Designing a nanobody against a DUF488 protein

The target is a DUF488 domain-containing protein from the Terrabacteria group. The site is a patch where helices, loops and a strand meet, mixing hydrophobic side chains with charged and polar ones.

Target sequence: MAHIQLKRVYTAAQREDGVRVLVDRLWPRGVVKGDGRVSCWLKEVAPTHELRRTFHRDHDFAAFARNYRTELSEREEAKEALRQLCALAKTVERVTLVFASKDEQHNNAVVLRNVLFKTCHL

Starting nanobody (VHH): QVQLQESGGGLVQSGGSLRLSCAASRNHIIFVITGWYRQAPGNQRELVASITVDGRIDYVDSVKGRFTISRDIAENTVYLQMNSLNPEDTAVYYCKGLELLDGSQVDYWGKGTQVTVSS

The two are predicted to dock like this:
Amino acid sequence: MAHIQLKRVYTAAQREDGVRVLVDRLWPRGVVKGDGRVSCWLKEVAPTHELRRTFHRDHDFAAFARNYRTELSEREEAKEALRQLCALAKTVERVTLVFASKDEQHNNAVVLRNVLFKTCHL
Amino acid sequence: QVQLQESGGGLVQSGGSLRLSCAASRNHIIFVITGWYRQAPGNQRELVASITVDGRIDYVDSVKGRFTISRDIAENTVYLQMNSLNPEDTAVYYCKGLELLDGSQVDYWGKGTQVTVSS
């Protein structure tokens, strides 16, 4: 937890952010490649399009979080991406998960950080 | 499983420029370090330039000011812009990526692309 921050991708990169990992499935509009706001893009760890669409329709964050955790445990691409993220978080001084959502409390990065804490022994 | 593919090599006159590209077969793989190496006939392979996942860049002294490493994060592609080329830059250029897996390190190498600088 102390080594994983969450920030909106639109915030200016700070040196203390370390590696800024984009965890959305779509590249955020208005973020220029190479301006430092994204260090790497791990789109396969993001919720599927279907899950994101369902959440936008019903705004049920509890259901979203449950289904996203299921995707992270059962989908092969997501499991591999999660392992890569775990390895990175254990190796570098700081990881910052970045996301586009304006809702900083109810989003995929919040769920993902909690999964990392519980499964990666950080 | 992961393959690196270099492109952009060729024949160029002294003083010319080339831009090399290196793409991974999987767009979403995280390399903690990516770099360019070169090997001229009769020599050992040497580091030319590297870039870390957090954007730290290093160059061998002989190319500083002439070569620039950069990357396109969305396409997971690394570039080497080579300016003011001279015949001593003639070599096969290789892309290398370093992946971390569960506490071990895995190197991936491209097949190489030839750069030939005529005098």
């Amino acid at each position: 937890m102390a080594h994983i921050q969450l920030k909106r991708v639109y915030t200016a990169a700070q040196r203390e952010d370390g590696v800024r990992v984009l965890v959305d499935r779509l590249w955020p509009r208005g973020v220029v490649k190479g301006d430092g706001r994204v260090s790497c893009w791990l789109k396969e760890v993001a919720p599927t399009h279907e899950l994101r669409r369902t959440f936008h329709r019903d705004h049920d964050f509890a259901a979203f979080a449950r289904n996203y955790r299921t995707e992270l445990s059962e989908r092969e691409e997501a499991k591999e991406a999660l392992r890569q993220l775990c390895a990175l978080a254990k190796t570098v001084e700081r990881v910052t998960l970045v996301f586009a959502s304006k809702d900083e409390q109810h989003n995929n990065a919040v769920v993902l950080r909690n999964v990392l804490f519980k499964t990666c022994h950080l | 499983q992961v393959q690196l593919q270099e492109s952009g090599g060729g024949l160029v006159q002294s003083g010319g420029s080339l831009r090399l590209s290196c793409a991974a077969s999987r767009n979403h793989i995280i390399f903690v370090i990516t770099g360019w190496y070169r090997q001229a006939p009769g020599n050992q392979r040497e580091l030319v330039a590297s870039i870390t996942v957090d954007g730290r860049i290093d160059y061998v002294d002989s190319v500083k000011g002439r070569f620039t490493i950069s990357r396109d994060i969305a396409e997971n592609t690394v570039y080497l812009q080579m300016n003011s080329l001279n015949p001593e830059d003639t070599a096969v250029y290789y892309c290398k990526g370093l992946e971390l897996l569960d506490g071990s390190q895995v190197d991936y190498w491209g097949k190489g692309t030839q750069v030939t600088v005529s005098s």

Nothing here is measured: all structures and effects on binding are computed predictions. Residues are numbered sequentially along each chain, without an antibody numbering scheme.

In the starting model, the nanobody's I30 in CDR1 lies against target C40, L42 and L88, while V53 in CDR2 covers target V19 and C40. The framework joins in, with I73 and A74 resting on the target's loops and R71 hydrogen bonding to the backbone of target S39. Each variant is built on the best design so far, called the reference, and compared with it. Mutations always refer to the nanobody.

D54S+L101F is predicted to impair binding severely. In the reference, D54 in CDR2 only grazes target G18 and V19, and L101 in CDR3 has no stable partner. With the charge removed from one and an aromatic ring added to the other, the nanobody can no longer be placed reliably. The sparse original contacts do not explain so large a loss.

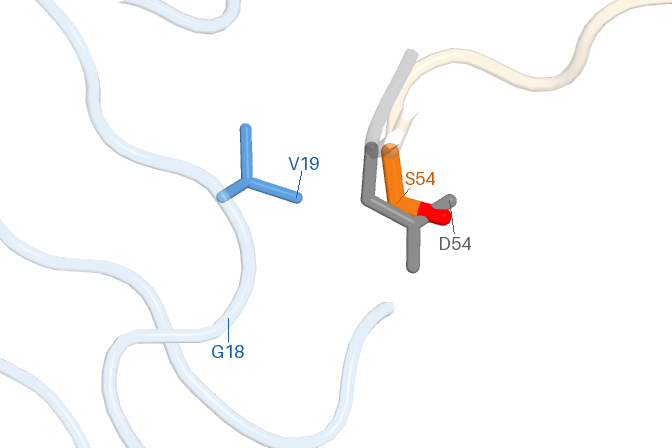
D54S laid onto the reference pose near target G18 and V19, with the old side chain in gray, the new one in orange and target residues in blue. The close-ups each come from a single predicted structure, whose polar contacts are dashed; the text follows the consensus of the predictions, so the two can differ.

V53Q+E99H+L100G scores far below the reference, with no dependable binding position. Replacing E99 in CDR3 removes a negative charge near target E80, which ought to ease repulsion. But glutamine brings a polar amide to the hydrophobic surface of target V19 and C40, and glycine deletes the CDR3 side chain that rests on target T91. Either could outweigh that relief.

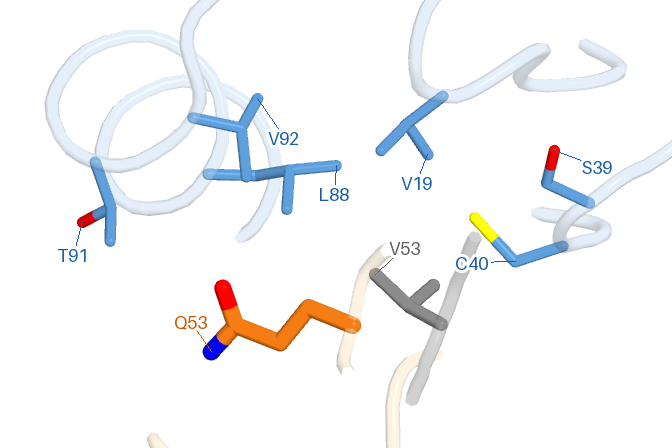
V53Q laid onto the reference pose, with target V19, S39, C40 and L88.

The calculation strongly disfavors H28W+V32F+V53Q. In CDR1, H28 originally leans on target E44 and V32 just reaches target L88. Both become larger aromatics, while position 53 again turns polar beside target V19 and C40. No convincing complex emerges. Crowding is a plausible cause, though the mutations cannot be judged separately.

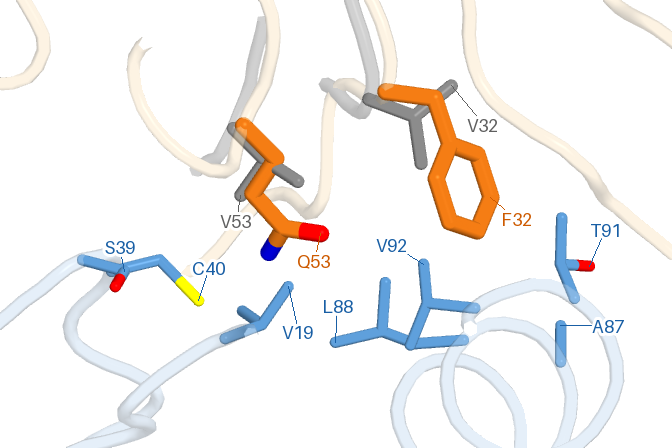
V53Q and V32F on the reference pose, among target V19, C40, L88 and T91.

V53Q+D102E is predicted to bind much more weakly, and its placement is uncertain. D102 in CDR3 only skims target R83 and A87, and glutamate keeps its charge while adding length. Suspicion falls on the loss of valine from target V19 and C40, but even a conservative change at 102 could contribute.

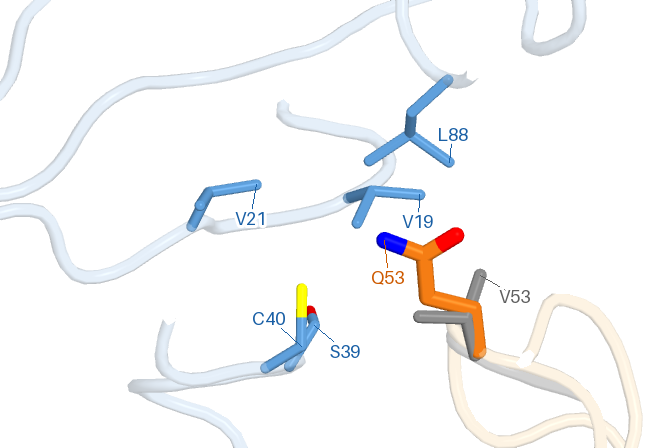
V53Q superimposed on the reference pose beside target V19, V21, S39 and C40.

On its own, D102P scores far below the reference. Aspartate's light touch on target R83 and A87 gives way to a model with no settled interface. Proline removes the charge and restricts the backbone, so it may distort CDR3. A position can evidently matter even when it makes little contact.

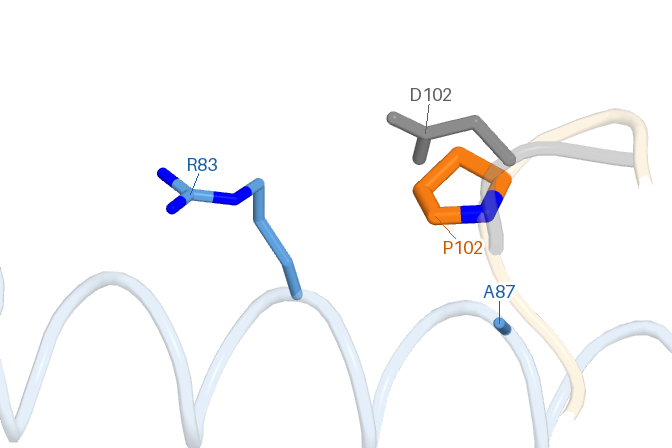
D102P with target R83 and A87.

H28N+S104G is predicted to improve binding and becomes the reference. N28 keeps histidine's contact with target E44 and adds a backbone hydrogen bond to target Q84. Position 104 in CDR3 has no lasting contact before or after, yet nearby D102 gains a salt bridge to target K90. The smaller, still polar asparagine may seat CDR1 better, and glycine may let CDR3 adjust, but neither mutation can claim the gain alone.

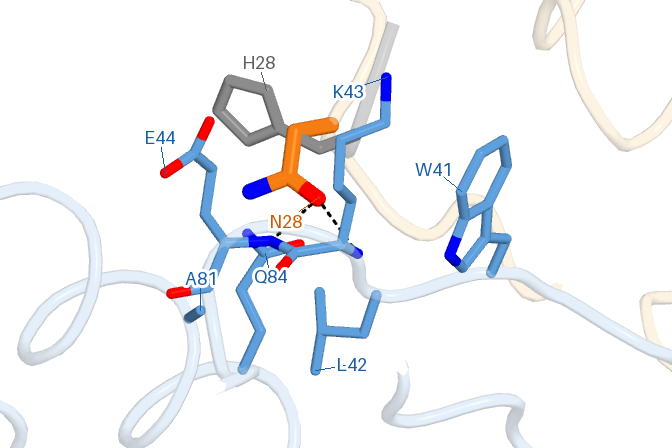
H28N surrounded by target L42, E44, A81 and Q84.

R26Q+I29V+I30M, all in CDR1, is heavily disfavored. R26 and I29 are marginal in the reference, both brushing target Q84 and R26 also target E80. I30 is more involved, fitting against target C40 and L42 while its backbone hydrogen bonds to target Q84. The variant finds no reliable position, perhaps because long, flexible methionine cannot reproduce the fit of branched isoleucine.

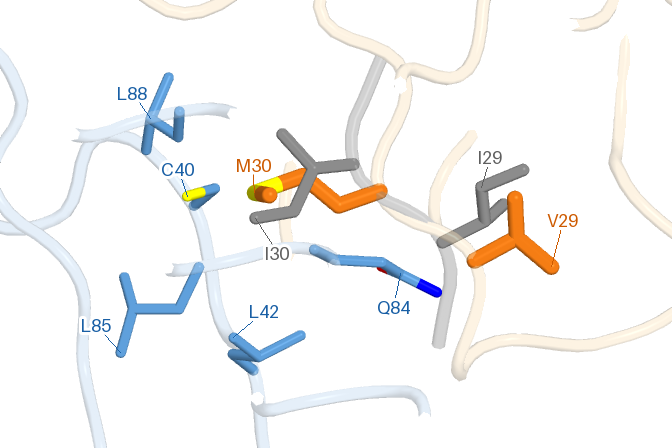
I30M and I29V near target C40, L42, Q84 and L88.

With I29Y+V32P+V53K, predicted binding is far weaker and the docking becomes uncertain. I29 and V32 make only glancing contact with target Q84 and L88, respectively, whereas V53 sits against target V19, S39 and C40. Lysine would put a charge on that largely nonpolar surface, and proline and bulky tyrosine could reshape CDR1.

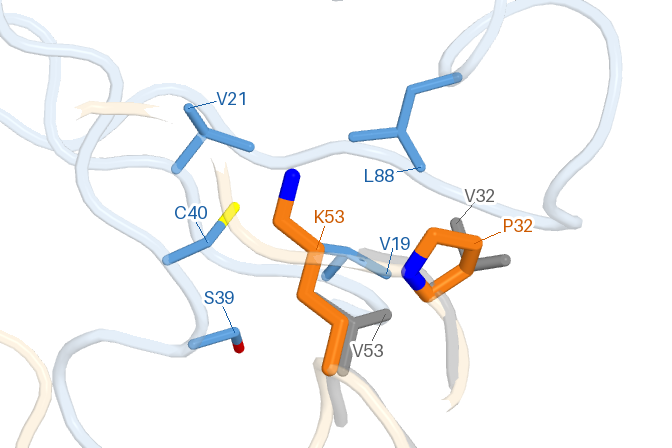
V53K and V32P laid onto the reference pose, with target V19, S39, C40 and L88.

L100G by itself scores below the reference. Leucine spans target A87, L88 and T91 on the face of a helix, while glycine only grazes A87 and T91. The nanobody's I30 picks up contact with target L88, but N28 loses its backbone hydrogen bond to target Q84, V53 leaves target S39 and A74 leaves target W27. The leucine appears both to cover hydrophobic surface and to steady the wider interface.

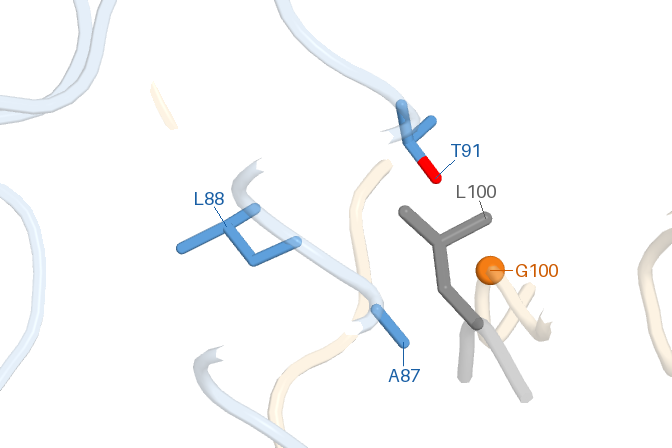
L100G opposite target A87, L88 and T91.

N28I+L100F is predicted to impair binding greatly. Isoleucine replaces a polar side chain next to target E44, and phenylalanine brings a rigid ring to the place where leucine meets target A87, L88 and T91. Both new residues are hydrophobic, yet no trustworthy complex forms. This pair alone cannot show which is responsible.

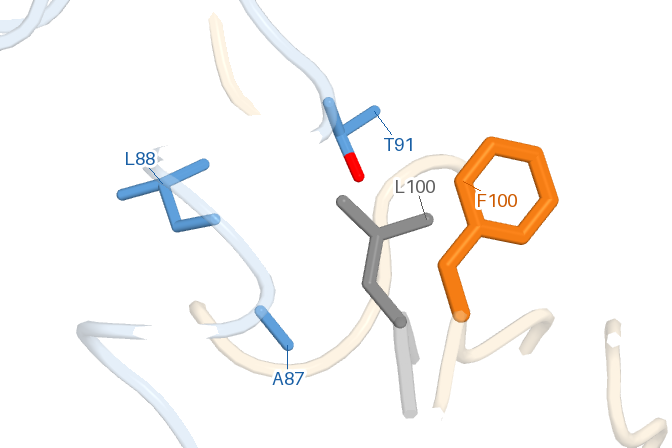
L100F with target A87, L88 and T91.

R26K+I30V+L101I, a set of conservative swaps, scores far below the reference. K26 gains a salt bridge to target E80, V30 retains the contacts with target C40, L42 and Q84, and I101 brushes target A87 as leucine does. These contacts do not account for the drop. Valine may fill the space at position 30 less completely, and in any case a new salt bridge does not guarantee a better design.

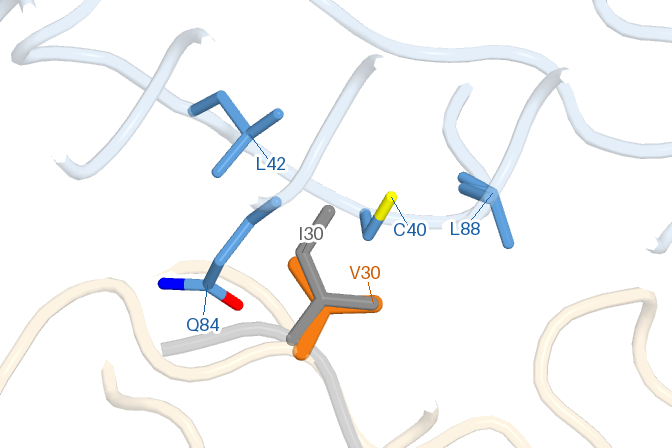
I30V beside target C40, L42, Q84 and L88.

Taken alone, N28I is strongly disfavored by the calculation. Asparagine's contact with target E44 and backbone hydrogen bond to target Q84 give way to an undefined binding position. Histidine and asparagine both support a complex, which suggests that this spot beside a glutamate suits a polar residue better than a branched hydrophobic one. N28I is also enough to explain the N28I+L100F result, leaving the effect of phenylalanine unknown.

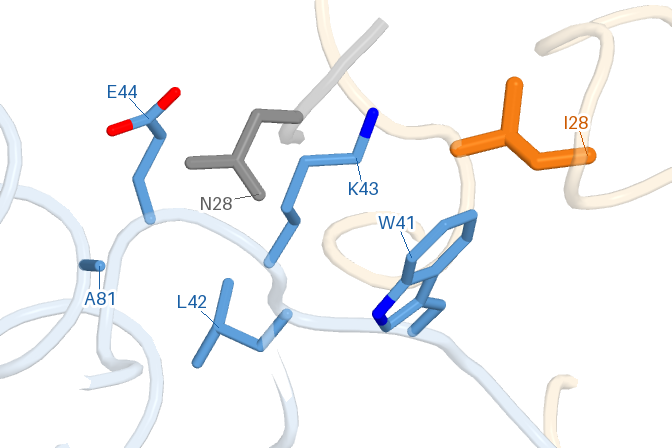
N28I placed on the reference pose near target L42, K43, E44 and A81.

I29V+I33A+E99K is predicted to bind more tightly, and all three mutations enter the reference. Where E99 held a negative charge near target E80, K99 forms a salt bridge with it and also lies against target Q84. In CDR1, position 29 still only grazes target Q84, and position 33 has no steady contact either way. Turning repulsion into attraction is the likeliest explanation, although E99K is not tested alone.

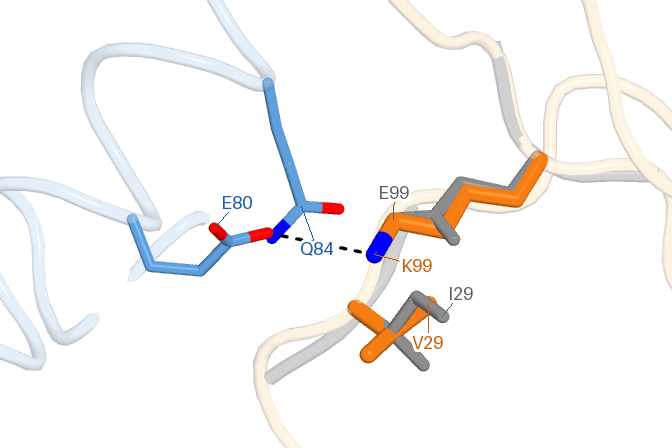
E99K and I29V with target E80 and Q84.

The calculation favors R26N, which is carried forward. Neither the arginine in this reference nor the new asparagine holds a steady contact with the target, so direct interactions do not explain the gain. A shorter, neutral side chain might help CDR1 adopt its bound shape.

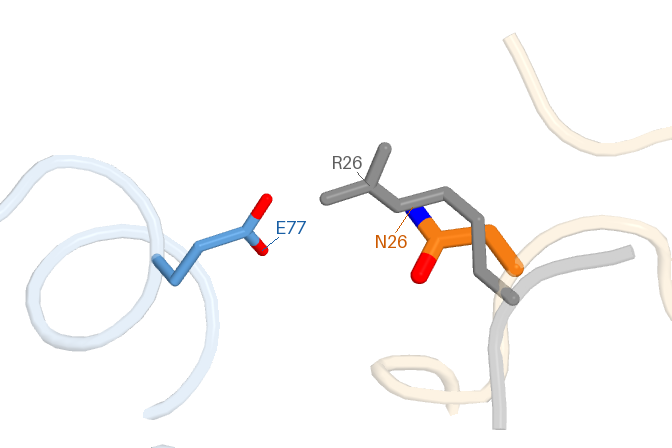
R26N shown with target E77.

V29I, which restores the starting residue, scores level with the reference, so valine stays. Both side chains make only faint contact with target Q84. The extra carbon seems unimportant here, suggesting that I29V contributed little to the earlier gain.

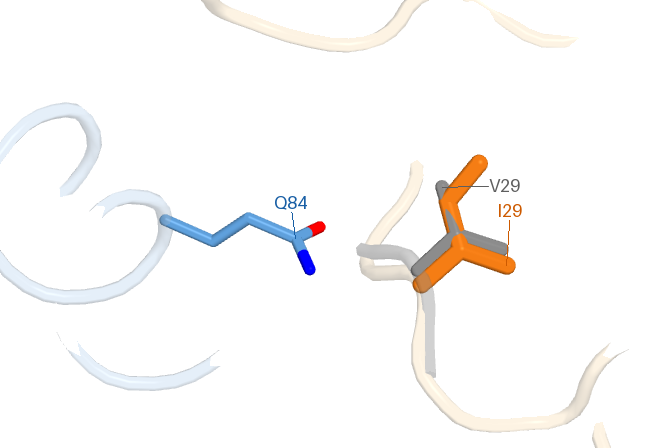
V29I next to target Q84.

For I30T+V53E, the prediction is much weaker binding with no well-defined complex. In the reference, I30 and V53 meet at target C40 and extend onto target L42 and V19, respectively. Threonine adds a hydroxyl and glutamate a negative charge. Such groups are costly to pull out of water without polar partners, which probably makes them a poor match for this patch.

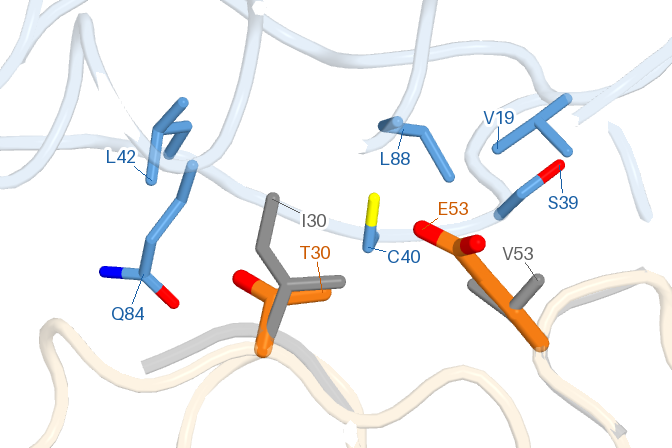
I30T and V53E laid onto the reference pose, with target V19, C40, L42 and Q84.

L101K leaves predicted binding about the same and is not kept. Lysine, like leucine, just skims target A87. This CDR3 side chain probably faces mostly into solvent, where a charge costs little, unlike its closely engaged neighbor L100.

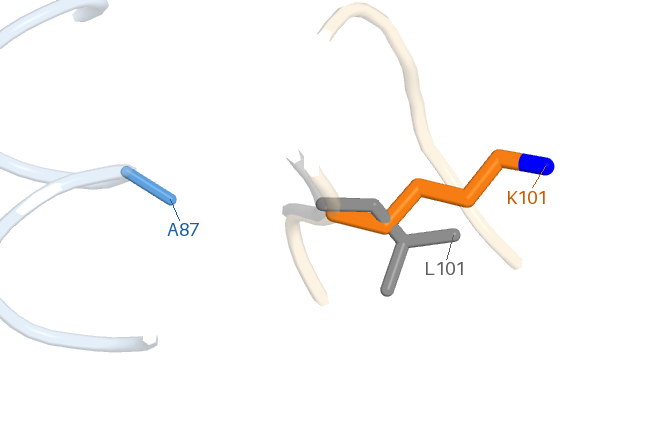
L101K beside target A87.

The best design overall is R26N+H28N+I29V+I33A+E99K+S104G. It scores far above the starting nanobody, and its interface is predicted with confidence.

Final sequence: QVQLQESGGGLVQSGGSLRLSCAASNNNVIFVATGWYRQAPGNQRELVASITVDGRIDYVDSVKGRFTISRDIAENTVYLQMNSLNPEDTAVYYCKGLKLLDGGQVDYWGKGTQVTVSS

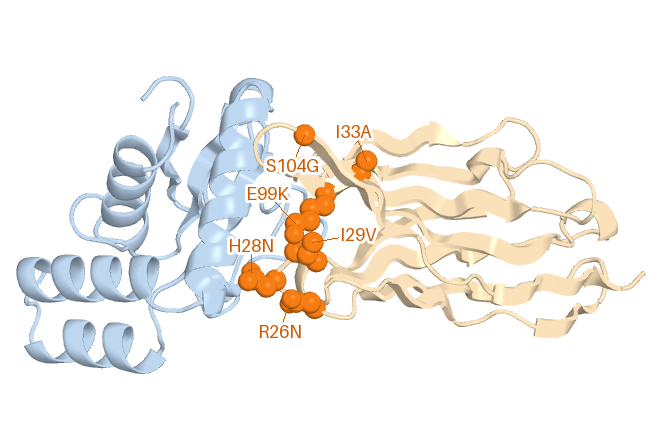
The final complex, with the target in pale blue, the nanobody in pale orange and side chains that differ from the start as orange spheres.

The predictions favor a binder that covers this target's hydrophobic surface with well-fitted aliphatic side chains: I30 on target C40 and L42, V53 on target V19 and C40, and L100 on target A87, L88 and T91. Every variant that alters 30 or 53 fares far worse, though always with other mutations present. The framework extends the interface, with R71 bonding to the backbone of target S39, I73 on target V38, S39 and C40, and A74 on target W27, K33 and W41. Alternatives at those framework positions are untested.

Around this core, the favored design matches polarity and charge. Its small, polar N28 sits against target E44 and hydrogen bonds to target E77 and, through its backbone, Q84. Positive K99 pairs with target E80, and negative D102 with target K90. Asparagine is preferred to arginine at nanobody position 26, while 29 and 101 tolerate some change. The predictions argue against isoleucine at 28, glycine at 100 and proline at 102, and, less directly, against polar or charged residues at 30 and 53 or a negative charge facing target E80.